The target is cell division protein DedD from Streptomycetaceae.

Target sequence: MFEGKKDRPCWDCYFLELAKVAALRGDCIRKKVGAVLVRPDHRAVITGYNGSEPGGPSCLEGECERCLSDVPAGTGYEGCVEYHAEHNALMWARPEDRIGATLFVTFEPCTDCRKLIRGVGVSSVVWLNHGSLIRRWSI

Starting nanobody, numbered sequentially along its chain: QVQLQESGGGLVEAGGSLRLSCLGSGLTSSLSIMGWFRQAPGKEREFVASILWFLGTTNYADSVKGRFTISRDNAKNTVYLQMSSLKPEDTAVYYCAGQRDVDSEVWGQGTQVTVSS

All structures and binding effects described here are computed, not measured.

## Mutant 1

Should T57S/R100Y be avoided in this binder?

Prediction: Not necessarily; it is about neutral, and the starting design is kept. In CDR2, S57 preserves threonine's hydrogen bond to target E17 and its contact with K20, suggesting the methyl group is dispensable. In CDR3, Y100 only grazes the target, as arginine does.

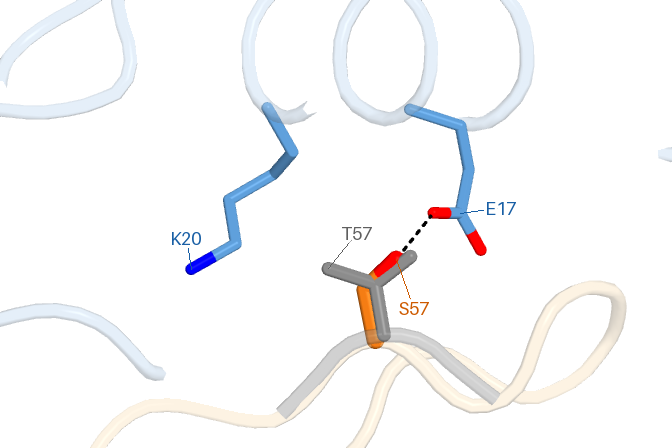
T57S, with the old side chain in gray, the new one in orange and target E17 and K20 in blue. Each close-up shows one of several predicted models, with close polar atoms joined by dashes; only those that persist from model to model count as bonds in the text.

## Mutant 2

Does S29F/I33Q/W53Y weaken or strengthen the binder's grip?

Prediction: It weakens it greatly, leaving no reliable pose. Of the three original residues, only I33 in CDR1 makes firm contact, against target L133 and I134. A polar glutamine may suit that hydrophobic patch poorly, though its effect is not isolated.

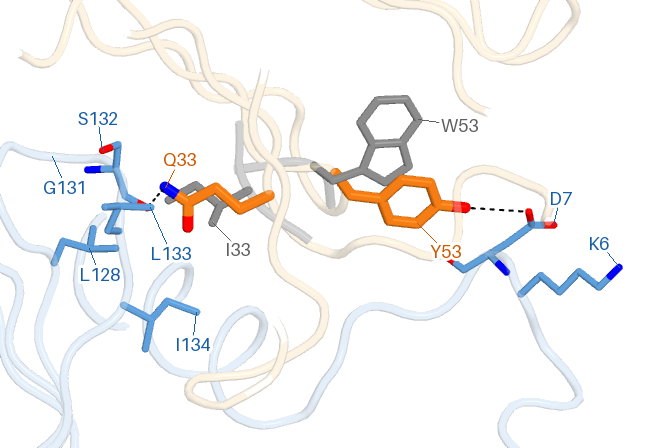
I33Q and W53Y, with target K6, D7, L133 and I134.

## Mutant 3

Is it correct to say that S30L/E105Q outperforms the starting design?

Prediction: No, it underperforms and cannot be placed confidently on the target. Binder S30 has no steady partner beforehand, and E105 only brushes target S132 and L133, so the contacts do not explain the loss.

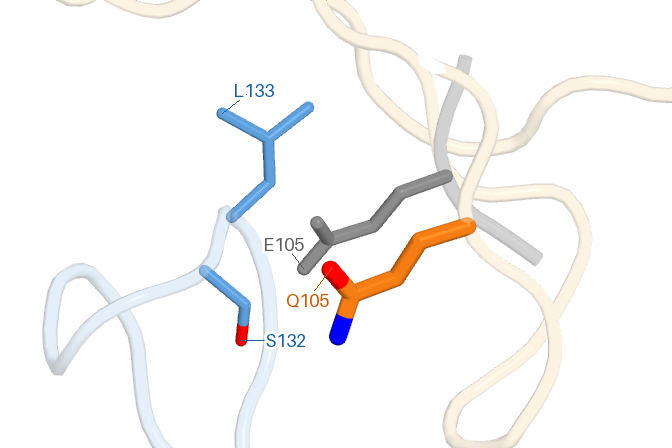
E105Q beside target S132 and L133.

## Mutant 4

Does S29A/T57R bind more tightly than the starting design?

Prediction: No; binding is expected to be far weaker, and the pose is uncertain. Binder S29 has no stable contact to lose, whereas T57 touches target E17 and K20. A long, positive arginine may be unwelcome beside that lysine.

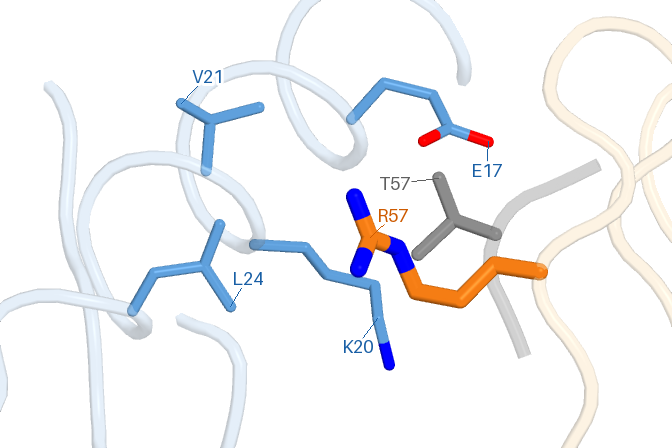
T57R near target E17, K20, V21 and L24.

## Mutant 5

Does S30T/L52V make this binder stickier?

Prediction: No, it is modelled as less sticky. In CDR2, L52 rests against target E17, but the shorter valine hardly reaches it, and binder L55 loses its backbone hydrogen bond to E17. Position 30 stays out of steady contact, so a loosened CDR2 is the likelier cause.

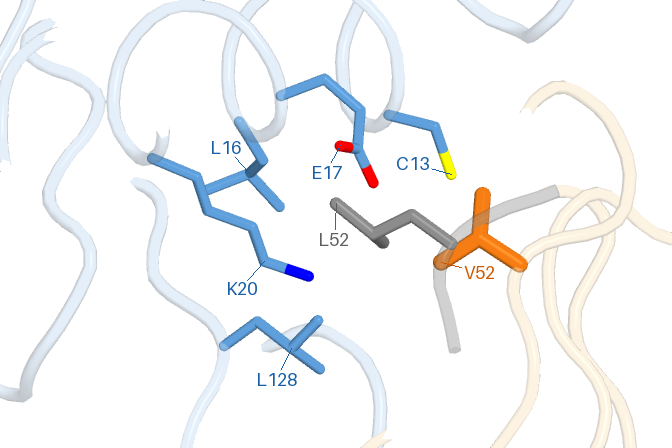
L52V among target C13, L16, E17, K20 and L128.

## Mutant 6

Where does S32T/I33M/D101Y stand relative to the starting design?

Prediction: Far behind, with no trustworthy pose. Originally, binder S32 lies against target C13 and binder I33 against L133 and I134, while D101 has no steady partner. Reshaping two adjacent CDR1 contacts may spoil the fit, but no single substitution can be blamed.

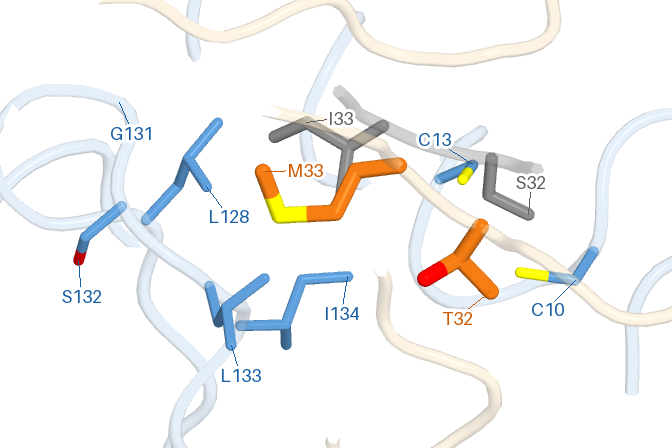
S32T and I33M, with target C10, C13, L133 and I134.

## Mutant 7

Should L52F/T57Q be avoided?

Prediction: No, it boosts computed binding and becomes the best design so far. Where L52 meets only target E17, F52 also reaches C13, L16 and L128, plausibly filling a hydrophobic space between helix and strand. Binder Q57 keeps the K20 contact and hydrogen-bonds to the backbone of target E17. Elsewhere, binder S30 gains a backbone hydrogen bond to target D7.

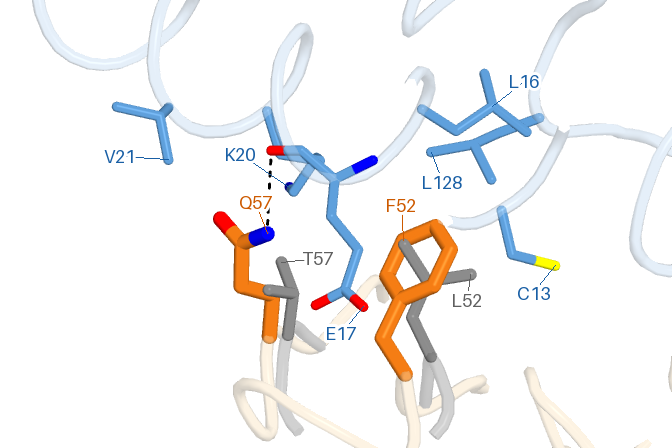
L52F and T57Q, with target C13, L16, E17, K20 and L128.

## Mutant 8

Does adding I33V/F54H tighten or loosen the grip?

Prediction: It loosens it. Binder I33 touches target C13, L133 and I134, while valine keeps only I134. Binder H54 retains phenylalanine's contacts with the target's D7–P9 loop and adds a hydrogen bond, but binder F52 slips off C13 and L16. Lost hydrophobic packing may outweigh the polar gains.

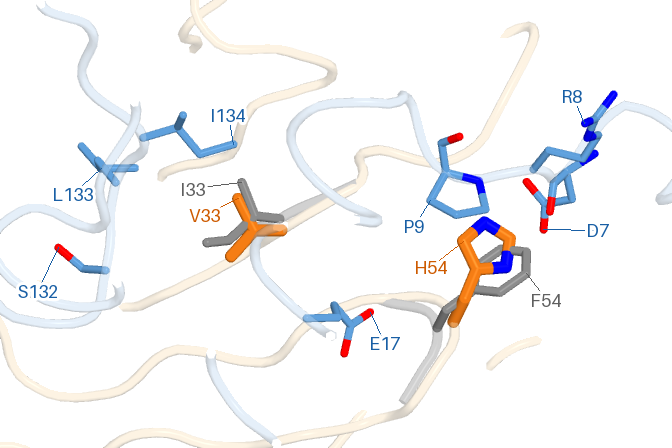
I33V and F54H, with target D7, R8, P9, L133 and I134.

## Mutant 9

Is it fair to say that S50Y/A97M/E105Q outperforms the best design so far?

Prediction: No, it underperforms. Unlike the small serine, binder Y50 presses against target K20, L128 and L133. Binder M97 adds target S132 to alanine's L133 contact, and Q105 remains marginal. However, binder S30 and S32 lose hydrogen bonds to target D7 and C10, so the added bulk may unseat CDR1.

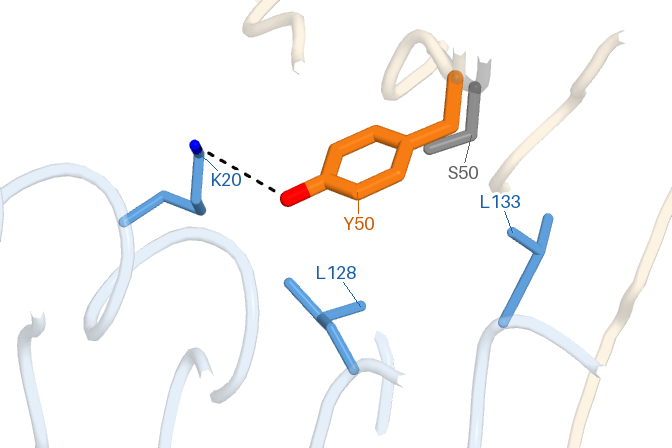
S50Y near target K20, L128 and L133.

## Mutant 10

Does S29G/F54V bind more tightly than the best design so far?

Prediction: No; modelled binding is weaker. Binder F54 covers target D7, R8 and P9, whereas valine reaches only P9. Glycine gives up serine's faint touch on D7, and neighbouring binder S30 loses its hydrogen bonds there. Less coverage and a floppier CDR1 could both contribute.

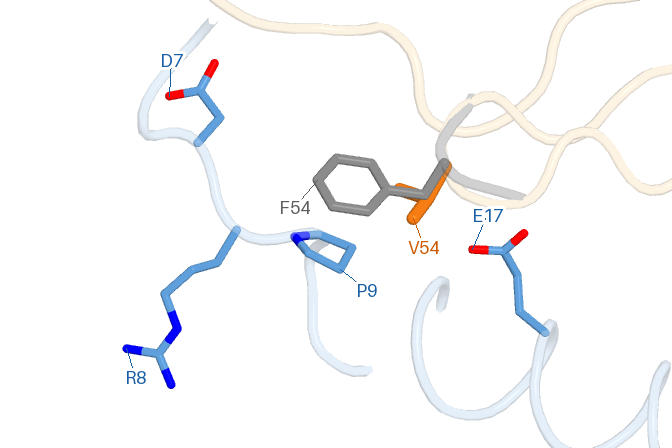
F54V, with target D7, R8, P9 and E17.

## Mutant 11

Does I33L/L55W make the binder stickier?

Prediction: No, it is expected to be about equally sticky, and is not carried forward. Binder L33 loses target C13 but still meets L133 and I134. Binder W55 keeps leucine's packing and backbone hydrogen bond with target E17, and its larger ring finds no new partner.

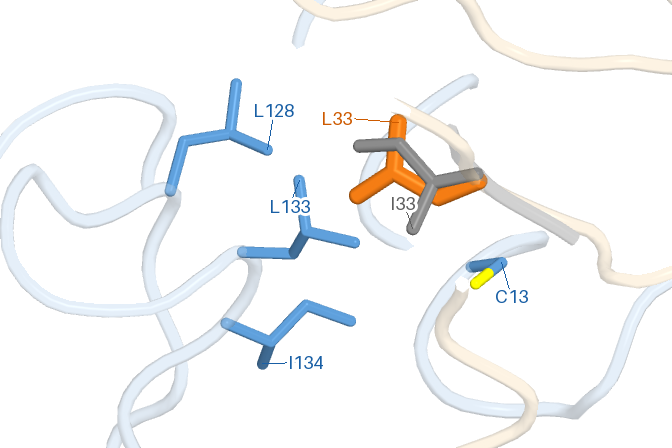
I33L among target C13, L128, L133 and I134.

## Mutant 12

Where does S32W/F52H stand relative to the best design so far?

Prediction: Behind it. Binder W32 gives up serine's hydrogen bond to target C10 and takes over the C13, L16, E17 and L128 patch from binder F52. H52 instead hydrogen-bonds to target K20 and the G131 backbone. The pose shifts and binder I33 loses target L133, a rearrangement that may cost more than tryptophan gains.

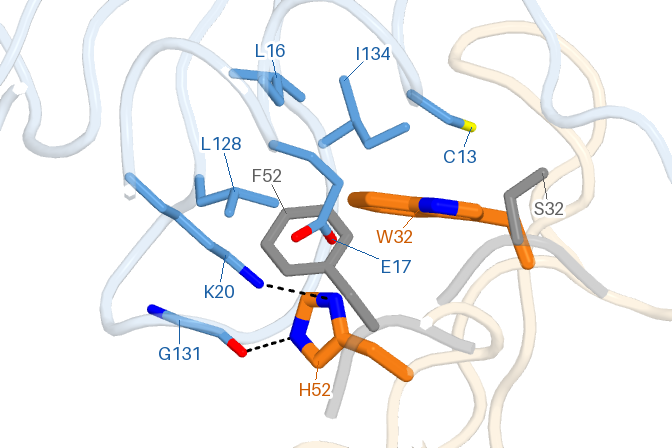
S32W and F52H, with target C13, L16, E17, K20, L128 and G131.

## Mutant 13

Is S32D/Q57S a pair to avoid?

Prediction: No, it improves computed binding and becomes the best design so far. Binder D32 keeps serine's hydrogen bond to the target C10 backbone and adds a salt bridge with target K6. Binder S57 hydrogen-bonds to target E17 but loses glutamine's K20 contact. A further salt bridge, from binder D62 to target K31, suggests that charge pairing helps.

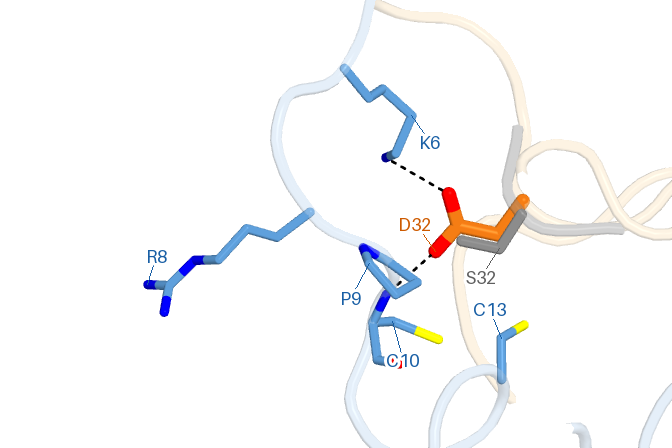
S32D near target K6, P9, C10 and C13.

## Mutant 14

Does S29T/D32W/I33W weaken or strengthen the grip?

Prediction: It strengthens it, and all three substitutions are kept. The pose shifts as binder W32 trades the K6 salt bridge for packing across target C13, L16, E17, L128 and I134, with a hydrogen bond to E17. Binder W33 retains target L133 and hydrogen-bonds to the S132 backbone, while T29 stays peripheral. W32 also occurs in the unsuccessful mutant 12, so its value may depend on partners such as W33 and F52.

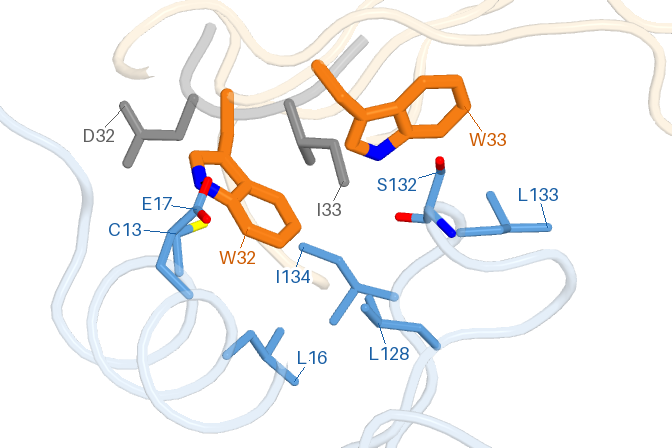
D32W and I33W, with target C13, L16, E17, L128, S132, L133 and I134.

## Mutant 15

Is it correct to say that S50L/V102D outperforms the best design so far?

Prediction: No, it falls far short and has no dependable pose. Leucine cannot make binder S50's hydrogen bond to target S132. Binder V102 lies along target I134, R135 and R136, where aspartate may sacrifice nonpolar packing despite the nearby positive charges. Either substitution could be responsible.

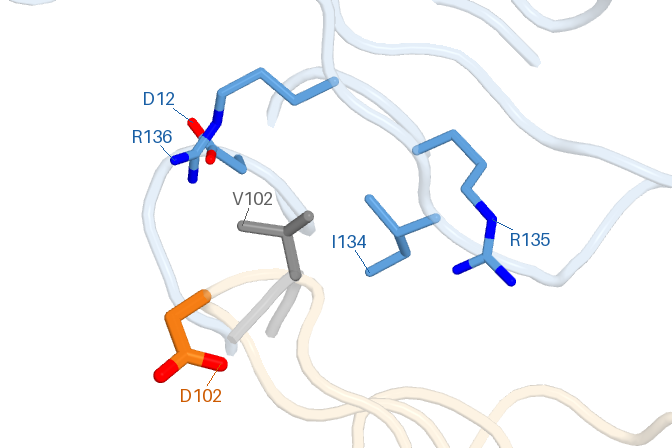
V102D laid onto the earlier design's pose, with target D12, I134, R135 and R136.

## What the target favors

The best design overall is mutant 14, carrying S29T/S32W/I33W/L52F/T57S, and it is predicted to bind far better than the start.

Final sequence: QVQLQESGGGLVEAGGSLRLSCLGSGLTTSLWWMGWFRQAPGKEREFVASIFWFLGSTNYADSVKGRFTISRDNAKNTVYLQMSSLKPEDTAVYYCAGQRDVDSEVWGQGTQVTVSS

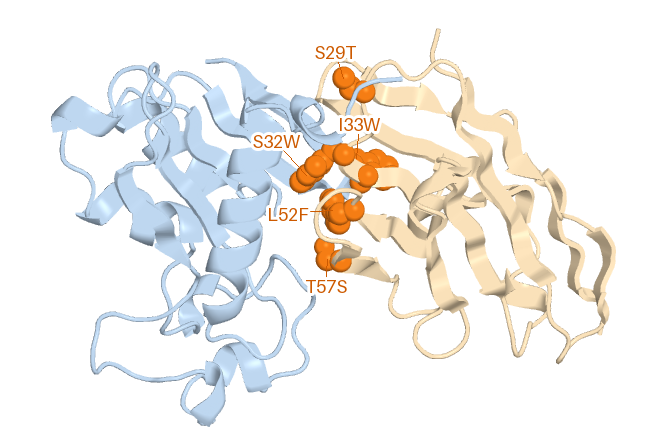
The final complex, with the target pale blue, the binder pale orange and side chains that differ from the start as orange spheres.

The predictions favor an aromatic core in the binder: W32 between the target's helix and strands, W33 against target S132 and L133, F52 beside target K20 and S132, and F54 across the D7–P9 loop. Around it, binder serines 30, 50 and 57 hydrogen-bond to target D7, S132 and K20, respectively. In CDR3, polar Q99, nonpolar V102 and acidic E105 hold the target's L133–R136 stretch, while framework F37 and F47 meet target H130.

The predictions disfavor mutants with valine at binder positions 33, 52 or 54, histidine at 52 or 54, glutamine or methionine at 33, bulk at 50, arginine at 57, aspartate at 102 or glutamine at 105. Every substitution comes with at least one other, so each of these preferences is an inference.